User: The target is a bacterial cytoplasmic protein.

Target sequence: MRPLRTFALGLLSTTLWLLVGEPTNAQDPVRLAPKNIKVVLENNRVRVYEVRIKPGEKIPMHSHPPHLTYSLSTARGKYSSPDGETAIGEAKPGEVFWSEAITHASENVGTTEIFALVVELKEPPKKKSK

Starting nanobody, numbered sequentially: QVQLQESGGGLVQAGGSLRLSCAASGHTFSWLQMGWFRQAPGKEREFVGAISTSGGSTSYADSVKDRFTISRDNAKNTVYLEMNNLKPEDTAVYYCAARYGDSSRYEKPEAYDYWGQGTQVTVSS

Co-folded model of the target and the binder:
């Protein structure tokens, strides 16, 4: 009485796929790291916040829309992709960065606090060059 | 850990053309602003040009503007420097450099965290 077990395997595959928790589409850094992030301005076009990350602190995997960062400190960050690859990013006070939408984790691997102003762009109505 | 390797250097006559390539390791290439720098003997390393993470923005030193073109292929983890109308003063070791994110300090060598070993370009008159 073993042939009937084949149908259970098909159902298990379907059920297993549905039961595997897929990563969420986005993880909001303001919600994930409220002790590191202070929102200072928000309207229907931008969300602006200050970020402070002490040496050795980590921010777990989170997502940004396209954003600008204004560094207020000398800083050295280690950024990790969802598949575990990493890159180092250094910053000086007054340095400006642009980033496309990205999902990453962050760690302060420097000796000074990471301190920066982040300007996240909200999705406006799409504008084509005309 | 990102590793960079330049290729395509060599000897070329004045007025000639040369294309340099820089291959990067890993899966974070699309996070990287890429720069080209050069250093002649006895001189400081100087900025040649940079390209944004997406490839949507390029910048060039005045001395190479309109003669050099930077492009990137994120699917191949490669950035290119196409050099046209080469002059003897373009003789140098050319370095590929990378950093995380599109920085306003793209002209500064100290803003880049990853460097290739360099490739020699020699332009004979």
């Amino acid at each position: 009485m073993r042939p009937l077990r084949t149908f259970a395997l098909g159902l298990l595959s379907t059920t297993l796929w549905l039961l595997v928790g897929e990563p969420t589409n986005a993880q909001d850094p303001v919600r994930l790291a409220p002790k590191n992030i202070k929102v200072v301005l928000e309207n229907n076009r931008v969300r602006v916040y200050e970020v402070r990350i002490k040496p050795g602190e980590k921010i777990p995997m989170h997502s940004h829309p396209p954003h600008l960062t204004y560094s207020l400190s000398t800083a050295r960050g280690k950024y990790s992709s969802p598949d575990g690859e990493t890159a180092i990013g250094e910053a000086k006070p007054g340095e400006v960065f642009w980033s496309e939408a990205i999902t990453h984790a962050s760690e302060n691997v420097g000796t000074t606090e990471i301190f920066a102003l982040v300007v996240e762009l909200k999705e406006p109505p799409k504008k084509k060059s005309k | 850990q990102v590793q960079l390797q330049e290729s395509g250097g060599g000897l070329v006559q004045a007025g000639g053309s040369l294309r340099l390539s820089c291959a990067a390791s890993g899966h974070t290439f699309s996070w990287l602003q890429m720069g080209w720098f050069r250093q002649a003997p006895g001189k400081e390393r100087e900025f040649v040009g940079a390209i944004s993470t997406s490839g949507g923005s390029t910048s060039y030193a005045d001395s190479v503007k309109d003669r050099f073109t930077i492009s990137r292929d994120n699917a191949k983890n490669t950035v290119y420097l196409e050099m046209n109308n080469l002059k003897p003063e373009d003789t140098a070791v050319y370095y590929c450099a990378a950093r995380y994110g599109d920085s306003s300090r793209y002209e500064k060598p100290e803003a880049y965290d990853y460097w290739g070993q360099g490739t020699q370009v020699t332009v004979s008159s």

All structures and binding changes here are computed predictions, not measurements.

In the binder's CDR3, S103 hydrogen-bonds to target E95 and rests against F97, while Y114 hydrogen-bonds to the target's I88 backbone. Is the S103T+Y114K variant a stronger binder?

Expert: No, it's predicted to be weaker, so the starting design remains the reference. The model cannot place it reliably, and either mutation could be responsible.

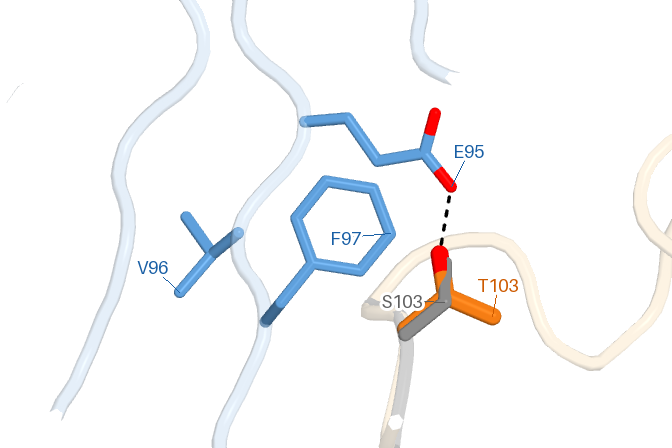
S103T near target E95, V96 and F97, with the old side chain gray, the new one orange and target residues blue. Throughout, dashed lines are the polar contacts of just the one model drawn; a bond that most other predictions lack is treated as absent in the text.

User: T28, in the binder's CDR1, lies against target E85. Rate T28S as positive, negative, or null for affinity.

Expert: Negative, the prediction says. No dependable pose emerges, but serine lacks threonine's methyl group, which may help with packing or loop shape.

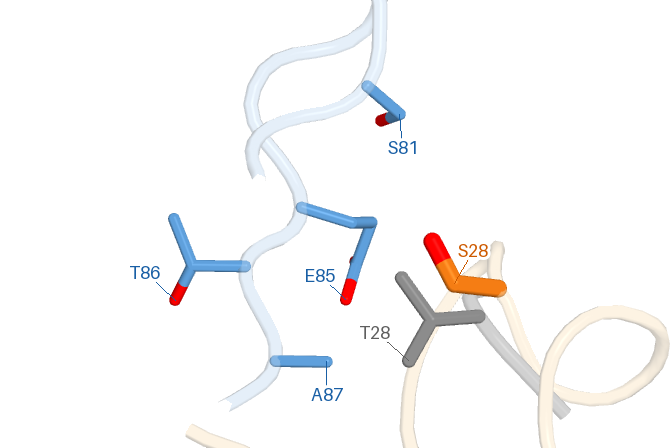
T28S near target S81, E85, T86 and A87.

User: Binder G101 in CDR3 grazes target W98, and S103 bonds to target E95. Is it correct to say that G101S+S103D outperforms the reference?

Expert: Incorrect; it's predicted to underperform badly, and its placement is uncertain. An aspartate could repel E95, though the two mutations can't be separated.

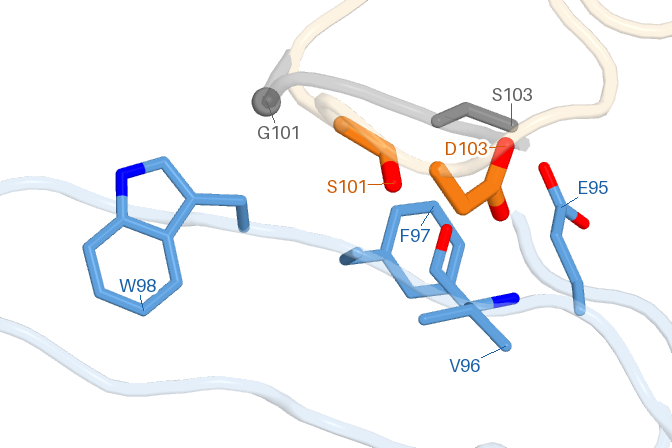
G101S+S103D laid onto the reference pose, near target E95, V96, F97 and W98.

User: Next to G101, binder D102 pairs backbone to backbone with target W98 and leans on it. With G101Y+D102I, does the binder become less sticky?

Expert: Yes, far less sticky in the prediction. The model settles on no clear arrangement. Two bulkier side chains might disturb the backbone pairing, but neither is tested alone.

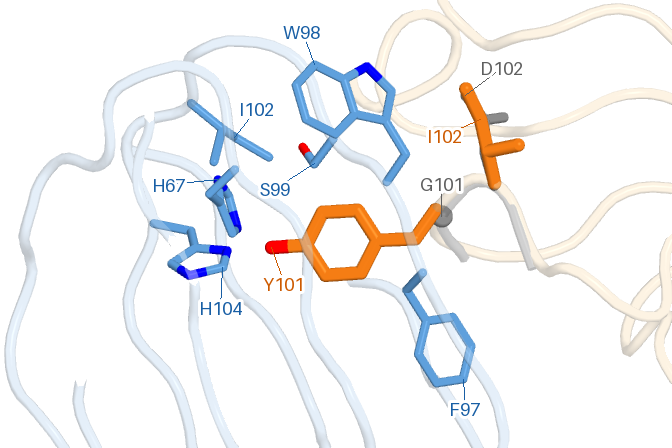
G101Y+D102I near target H67, F97, W98, S99, I102 and H104.

User: The binder's CDR1 residue W31 contacts target Y79, S80, S81, I102 and H104. Its CDR3 residue Y100 contacts target Y79 and G89 and hydrogen-bonds to H104. Is W31D+Y100L worse at binding than the reference?

Expert: Yes, it is predicted to be much worse, with no trustworthy pose. Removing both aromatic side chains probably leaves the patch around target Y79 and H104 poorly covered.

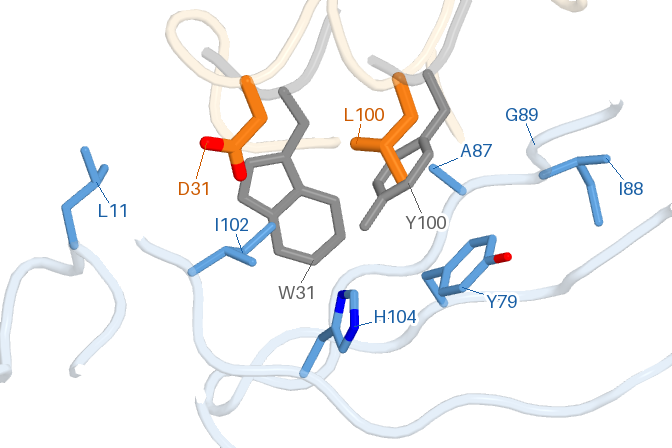
W31D+Y100L near target Y79, A87, G89, I102 and H104.

User: I'm deciding whether to order T28E, which replaces the binder threonine lying against target E85. Does it bind better or worse than the reference?

Expert: Worse; predicted binding drops sharply. The geometry is unresolved, but glutamate beside E85 would bring two negative charges together, which may explain why it fares worse than serine.

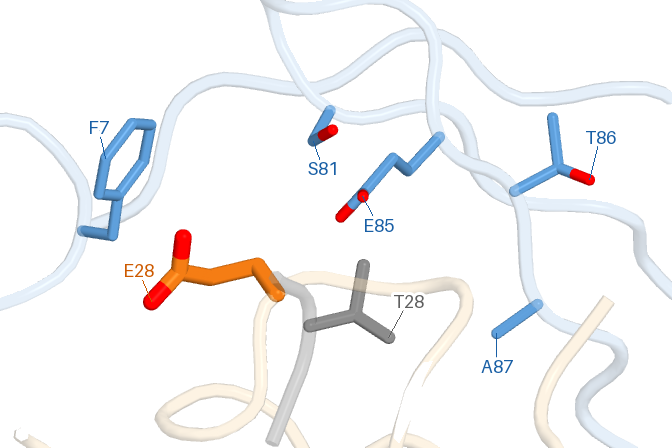
T28E near target S81, E85, T86 and A87.

User: W31S alone changes the binder tryptophan spanning target Y79 to S81, I102 and H104. Is this variant a stronger binder?

Expert: No, it's predicted to be far weaker, even with Y100 intact. The model finds no convincing fit, and a small serine presumably cannot replace the broad surface of the indole ring.

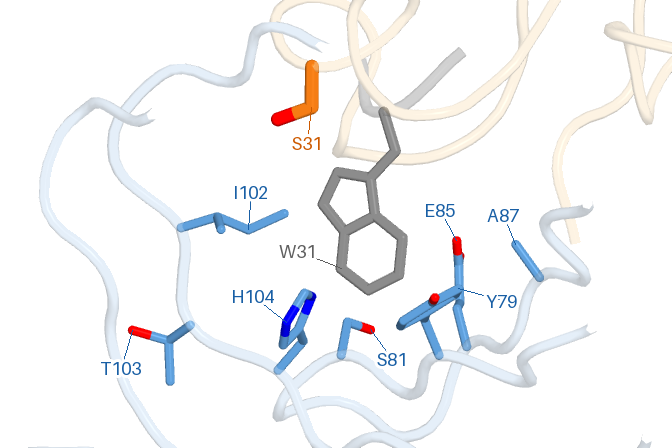
W31S near target Y79, S81, A87, I102 and H104.

User: Binder Y100 touches target Y79 and G89 and bonds to H104. Rate Y100A as positive, negative, or null for affinity.

Expert: Negative, most likely, though the predicted loss is smaller than for W31S. The pose is uncertain. Alanine offers neither a ring for packing nor a hydroxyl for hydrogen bonding, and either could matter.

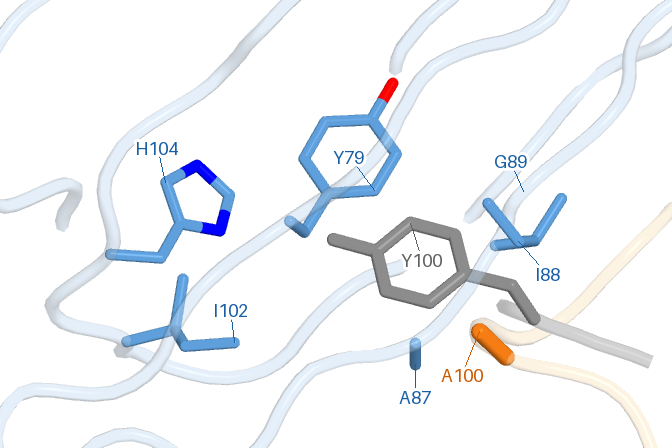
Y100A near target Y79, G89, I102 and H104.

User: Binder G26 in CDR1 only brushes target E85, while S103 meets target E95 and F97. Is it correct to say that G26S+S103A outperforms the reference?

Expert: Incorrect; it falls far behind in the prediction and has no reliable placement. Alanine removes a hydroxyl and serine may restrict CDR1 where glycine was flexible, but the cause stays open.

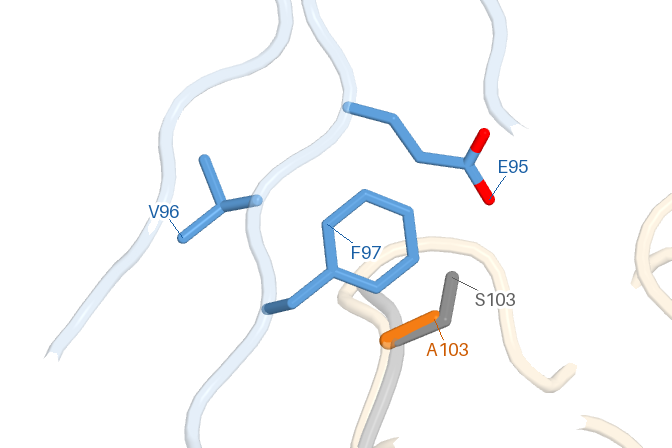
S103A near target E95, V96 and F97.

User: Y114N replaces the binder tyrosine that bonds to the target's I88 backbone. Does the binder become less sticky?

Expert: No, it's predicted to be about equally sticky, and the reference stays. N114 makes no lasting target contact. Binder H27 also loses its backbone hydrogen bond to target E85, and binder D113 its packing against target E90. The tyrosine's bond therefore looks dispensable.

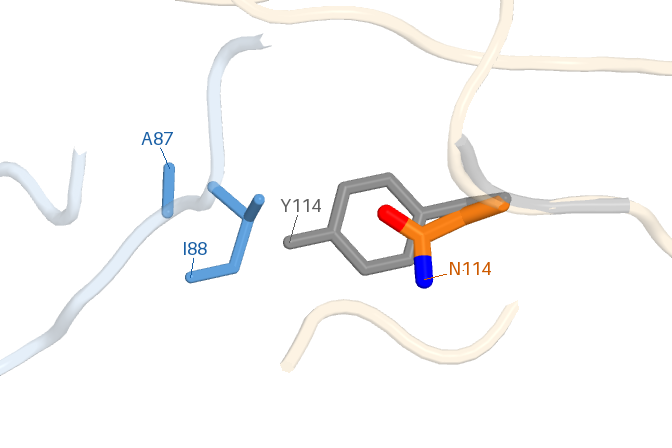
Y114N near target A87 and I88.

User: The binder's CDR3 residue D113 sits against target E90, another negative side chain. Is D113N worse at binding than the reference?

Expert: No, it is predicted to be better, and it becomes the reference. N113 hydrogen-bonds to E90 and contacts both it and target I88, while binder Y100 gains contact with target A87 and I102. The neutral amide is nearly the same size as aspartate, so it probably helps by turning a repulsion into a hydrogen bond.

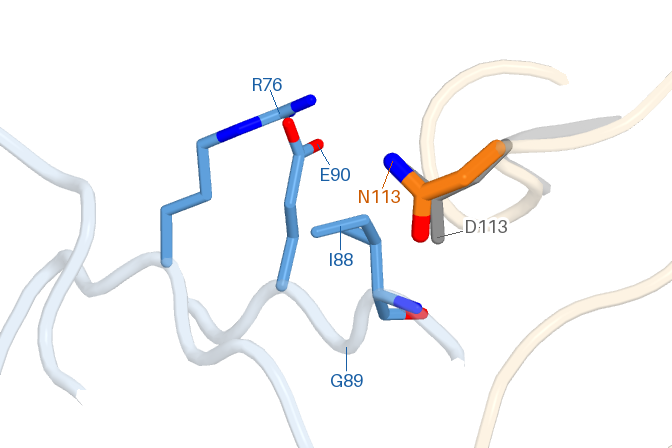
D113N near target R76, I88, G89 and E90.

User: Binder R99 in CDR3 forms a salt bridge with target E95, bonds to the E90 backbone and lies against F97. Should I order R99G: does it bind better or worse than the reference?

Expert: Worse; computed binding drops steeply, and no firm pose remains. Glycine gives up all those side-chain interactions, including a positive charge that suits this acidic patch, and may loosen the loop too.

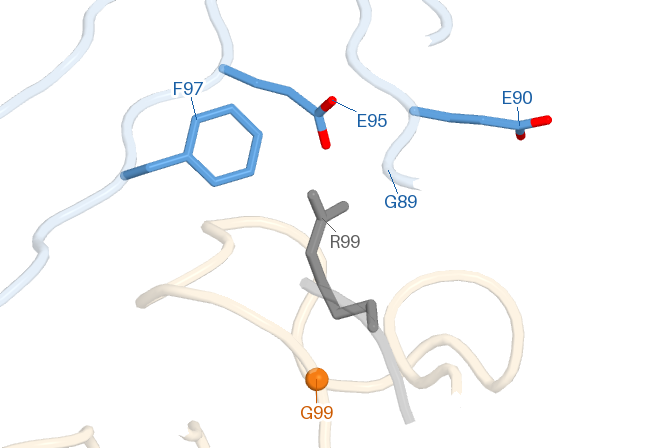
R99G near target G89, E90, E95 and F97.

User: Binder D102 pairs with target W98, and N113 bonds to target E90. Is D102F+N113D a stronger binder?

Expert: No, it's predicted to be much weaker. F102 keeps both the backbone pairing and the packing with W98, while D113 again puts a negative charge beside E90. That reversal probably accounts for some of the loss; the phenylalanine's share is unclear.

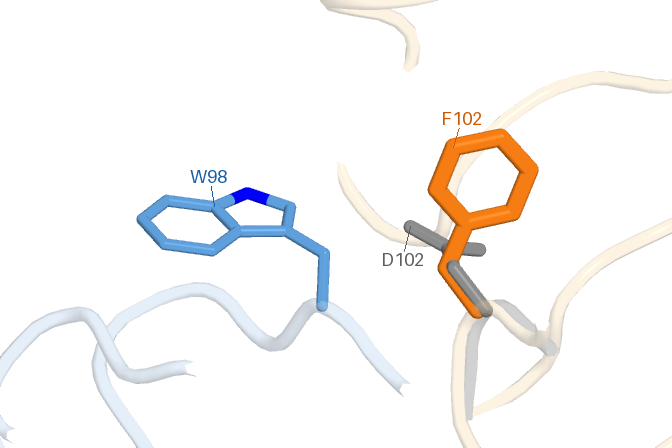
D102F near target W98.

User: Binder T28 rests on target E85, and S103 bonds to target E95. Rate T28S+S103M as positive, negative, or null for affinity.

Expert: Strongly negative, by the prediction. S28 hardly reaches E85, and M103 lies against E95 and F97 without the hydrogen bond. Binder H27 loses its bonds to target D83 and E85, and binder R99 its salt bridge to E95. T28S was already unfavorable alone, and methionine may add to that by crowding the salt bridge.

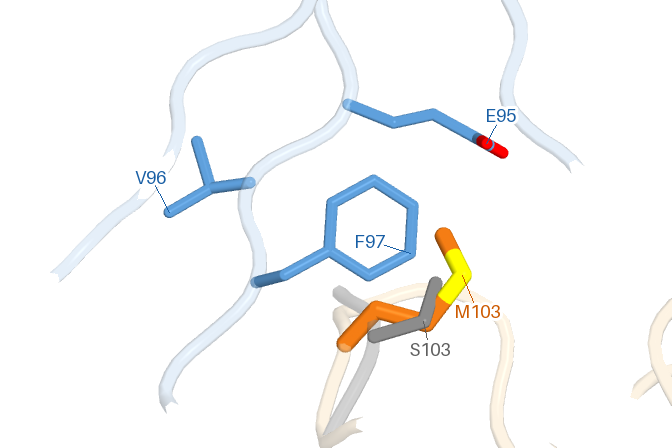
S103M near target E95, V96 and F97.

User: Binder G101 skims target W98, and S103 contacts target E95 and F97. Is it correct to say that G101R+S103G outperforms the reference?

Expert: Correct; it's predicted to outperform the reference and replaces it. R101 hydrogen-bonds to target T69 and lies along F97 and S99, while G103 only grazes E95, V96 and F97. Binder R105 gains a backbone hydrogen bond to E95. In exchange, binder R99 loses its E90 bond and F97 contact, and Y100 its A87 contact.

Arginine's reach and glycine's small size may work together, but neither can be credited alone. The S103 hydrogen bond is evidently not required in this combination.

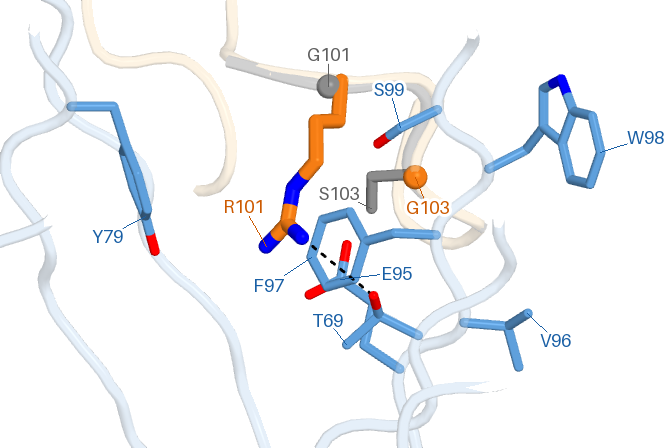
G101R+S103G near target T69, E95, V96, F97, W98 and S99.

User: L32, in the binder's CDR1, has no consistent target contact. With L32Y, does the binder become less sticky?

Expert: No, it's predicted to become stickier, and this is the new reference. Y32 reaches target A87 and binder T28 gains a hydrogen bond to target E85, although binder N113 stops packing against target E90. The longer aromatic side chain probably fills space that leucine left open.

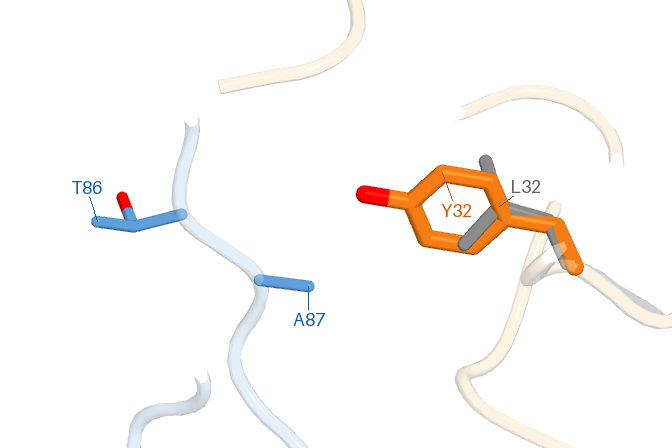
L32Y near target T86 and A87.

User: S54, in the binder's CDR2, makes only glancing contact with target E100. Is S54T worse at binding than the reference?

Expert: No, it is predicted to be equivalent, so the reference stays. T54 packs against E100 and binder N113 against target E90, while binder R105 loses its backbone bond to target E95. These small changes may cancel out.

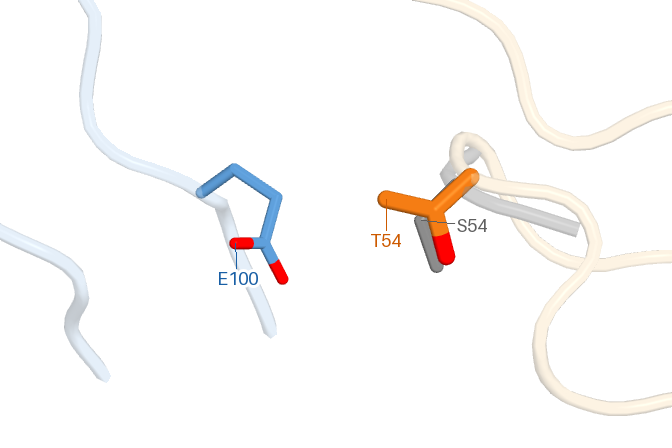
S54T near target E100.

User: Binder S104 in CDR3 pairs backbone to backbone with target V96, makes another hydrogen bond to that backbone and packs against the residue. If I order S104N, does it bind better or worse than the reference?

Expert: Neither; predicted binding is about the same, and the mutation isn't kept. N104 preserves both hydrogen bonds, though the V96 packing and the backbone bond from binder R105 to target E95 disappear. The bonds to V96 seem to matter more than which small polar residue supplies them.

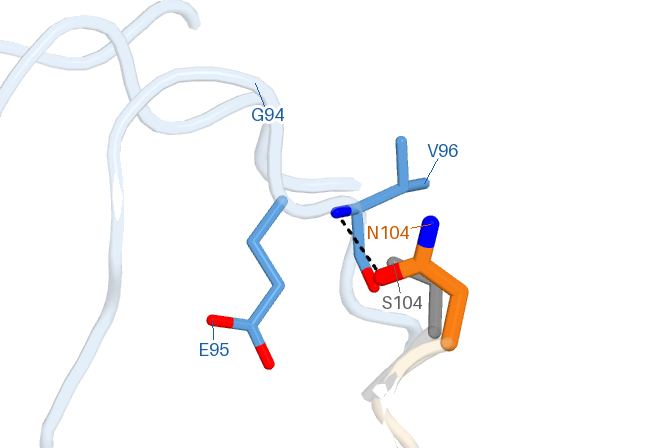
S104N near target G94, E95 and V96.

User: Which design is best overall, and what does this target want from a binder?

Expert: The best carries L32Y+G101R+S103G+D113N. It is predicted to bind far better than the start, with a confidently modelled interface.

Final sequence: QVQLQESGGGLVQAGGSLRLSCAASGHTFSWYQMGWFRQAPGKEREFVGAISTSGGSTSYADSVKDRFTISRDNAKNTVYLEMNNLKPEDTAVYYCAARYRDGSRYEKPEAYNYWGQGTQVTVSS

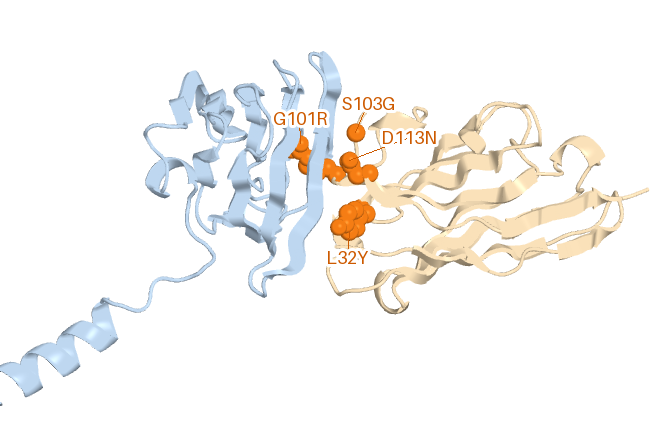
The final complex, with the target pale blue, the binder pale orange and side chains that differ from the start as orange spheres.

The predictions favor aromatic side chains over the target's strand surface: binder W31 and Y100 around target Y79, I102 and H104, and Y32 against target A87. They also favor keeping the backbone pairing of binder D102 and S104 with target W98 and V96. Binder R101, lying on target F97, is favored together with glycine at 103; the other substitutions at these two positions appear only in unfavorable pairs.

The target's acidic residues call for positive or neutral polar partners: binder R99 and R105 at E95, and H27 and T28 around D83 and E85. Asparagine is preferred to aspartate at binder 113, even though it makes no steady contact in the final model, which suggests that removing the charge is what counts. Binder positions 54, 104 and 114 each tolerate another polar residue.

The predictions argue against shrinking binder W31, R99 or Y100, trimming T28 to serine, and placing negative charge beside target E85 or E90.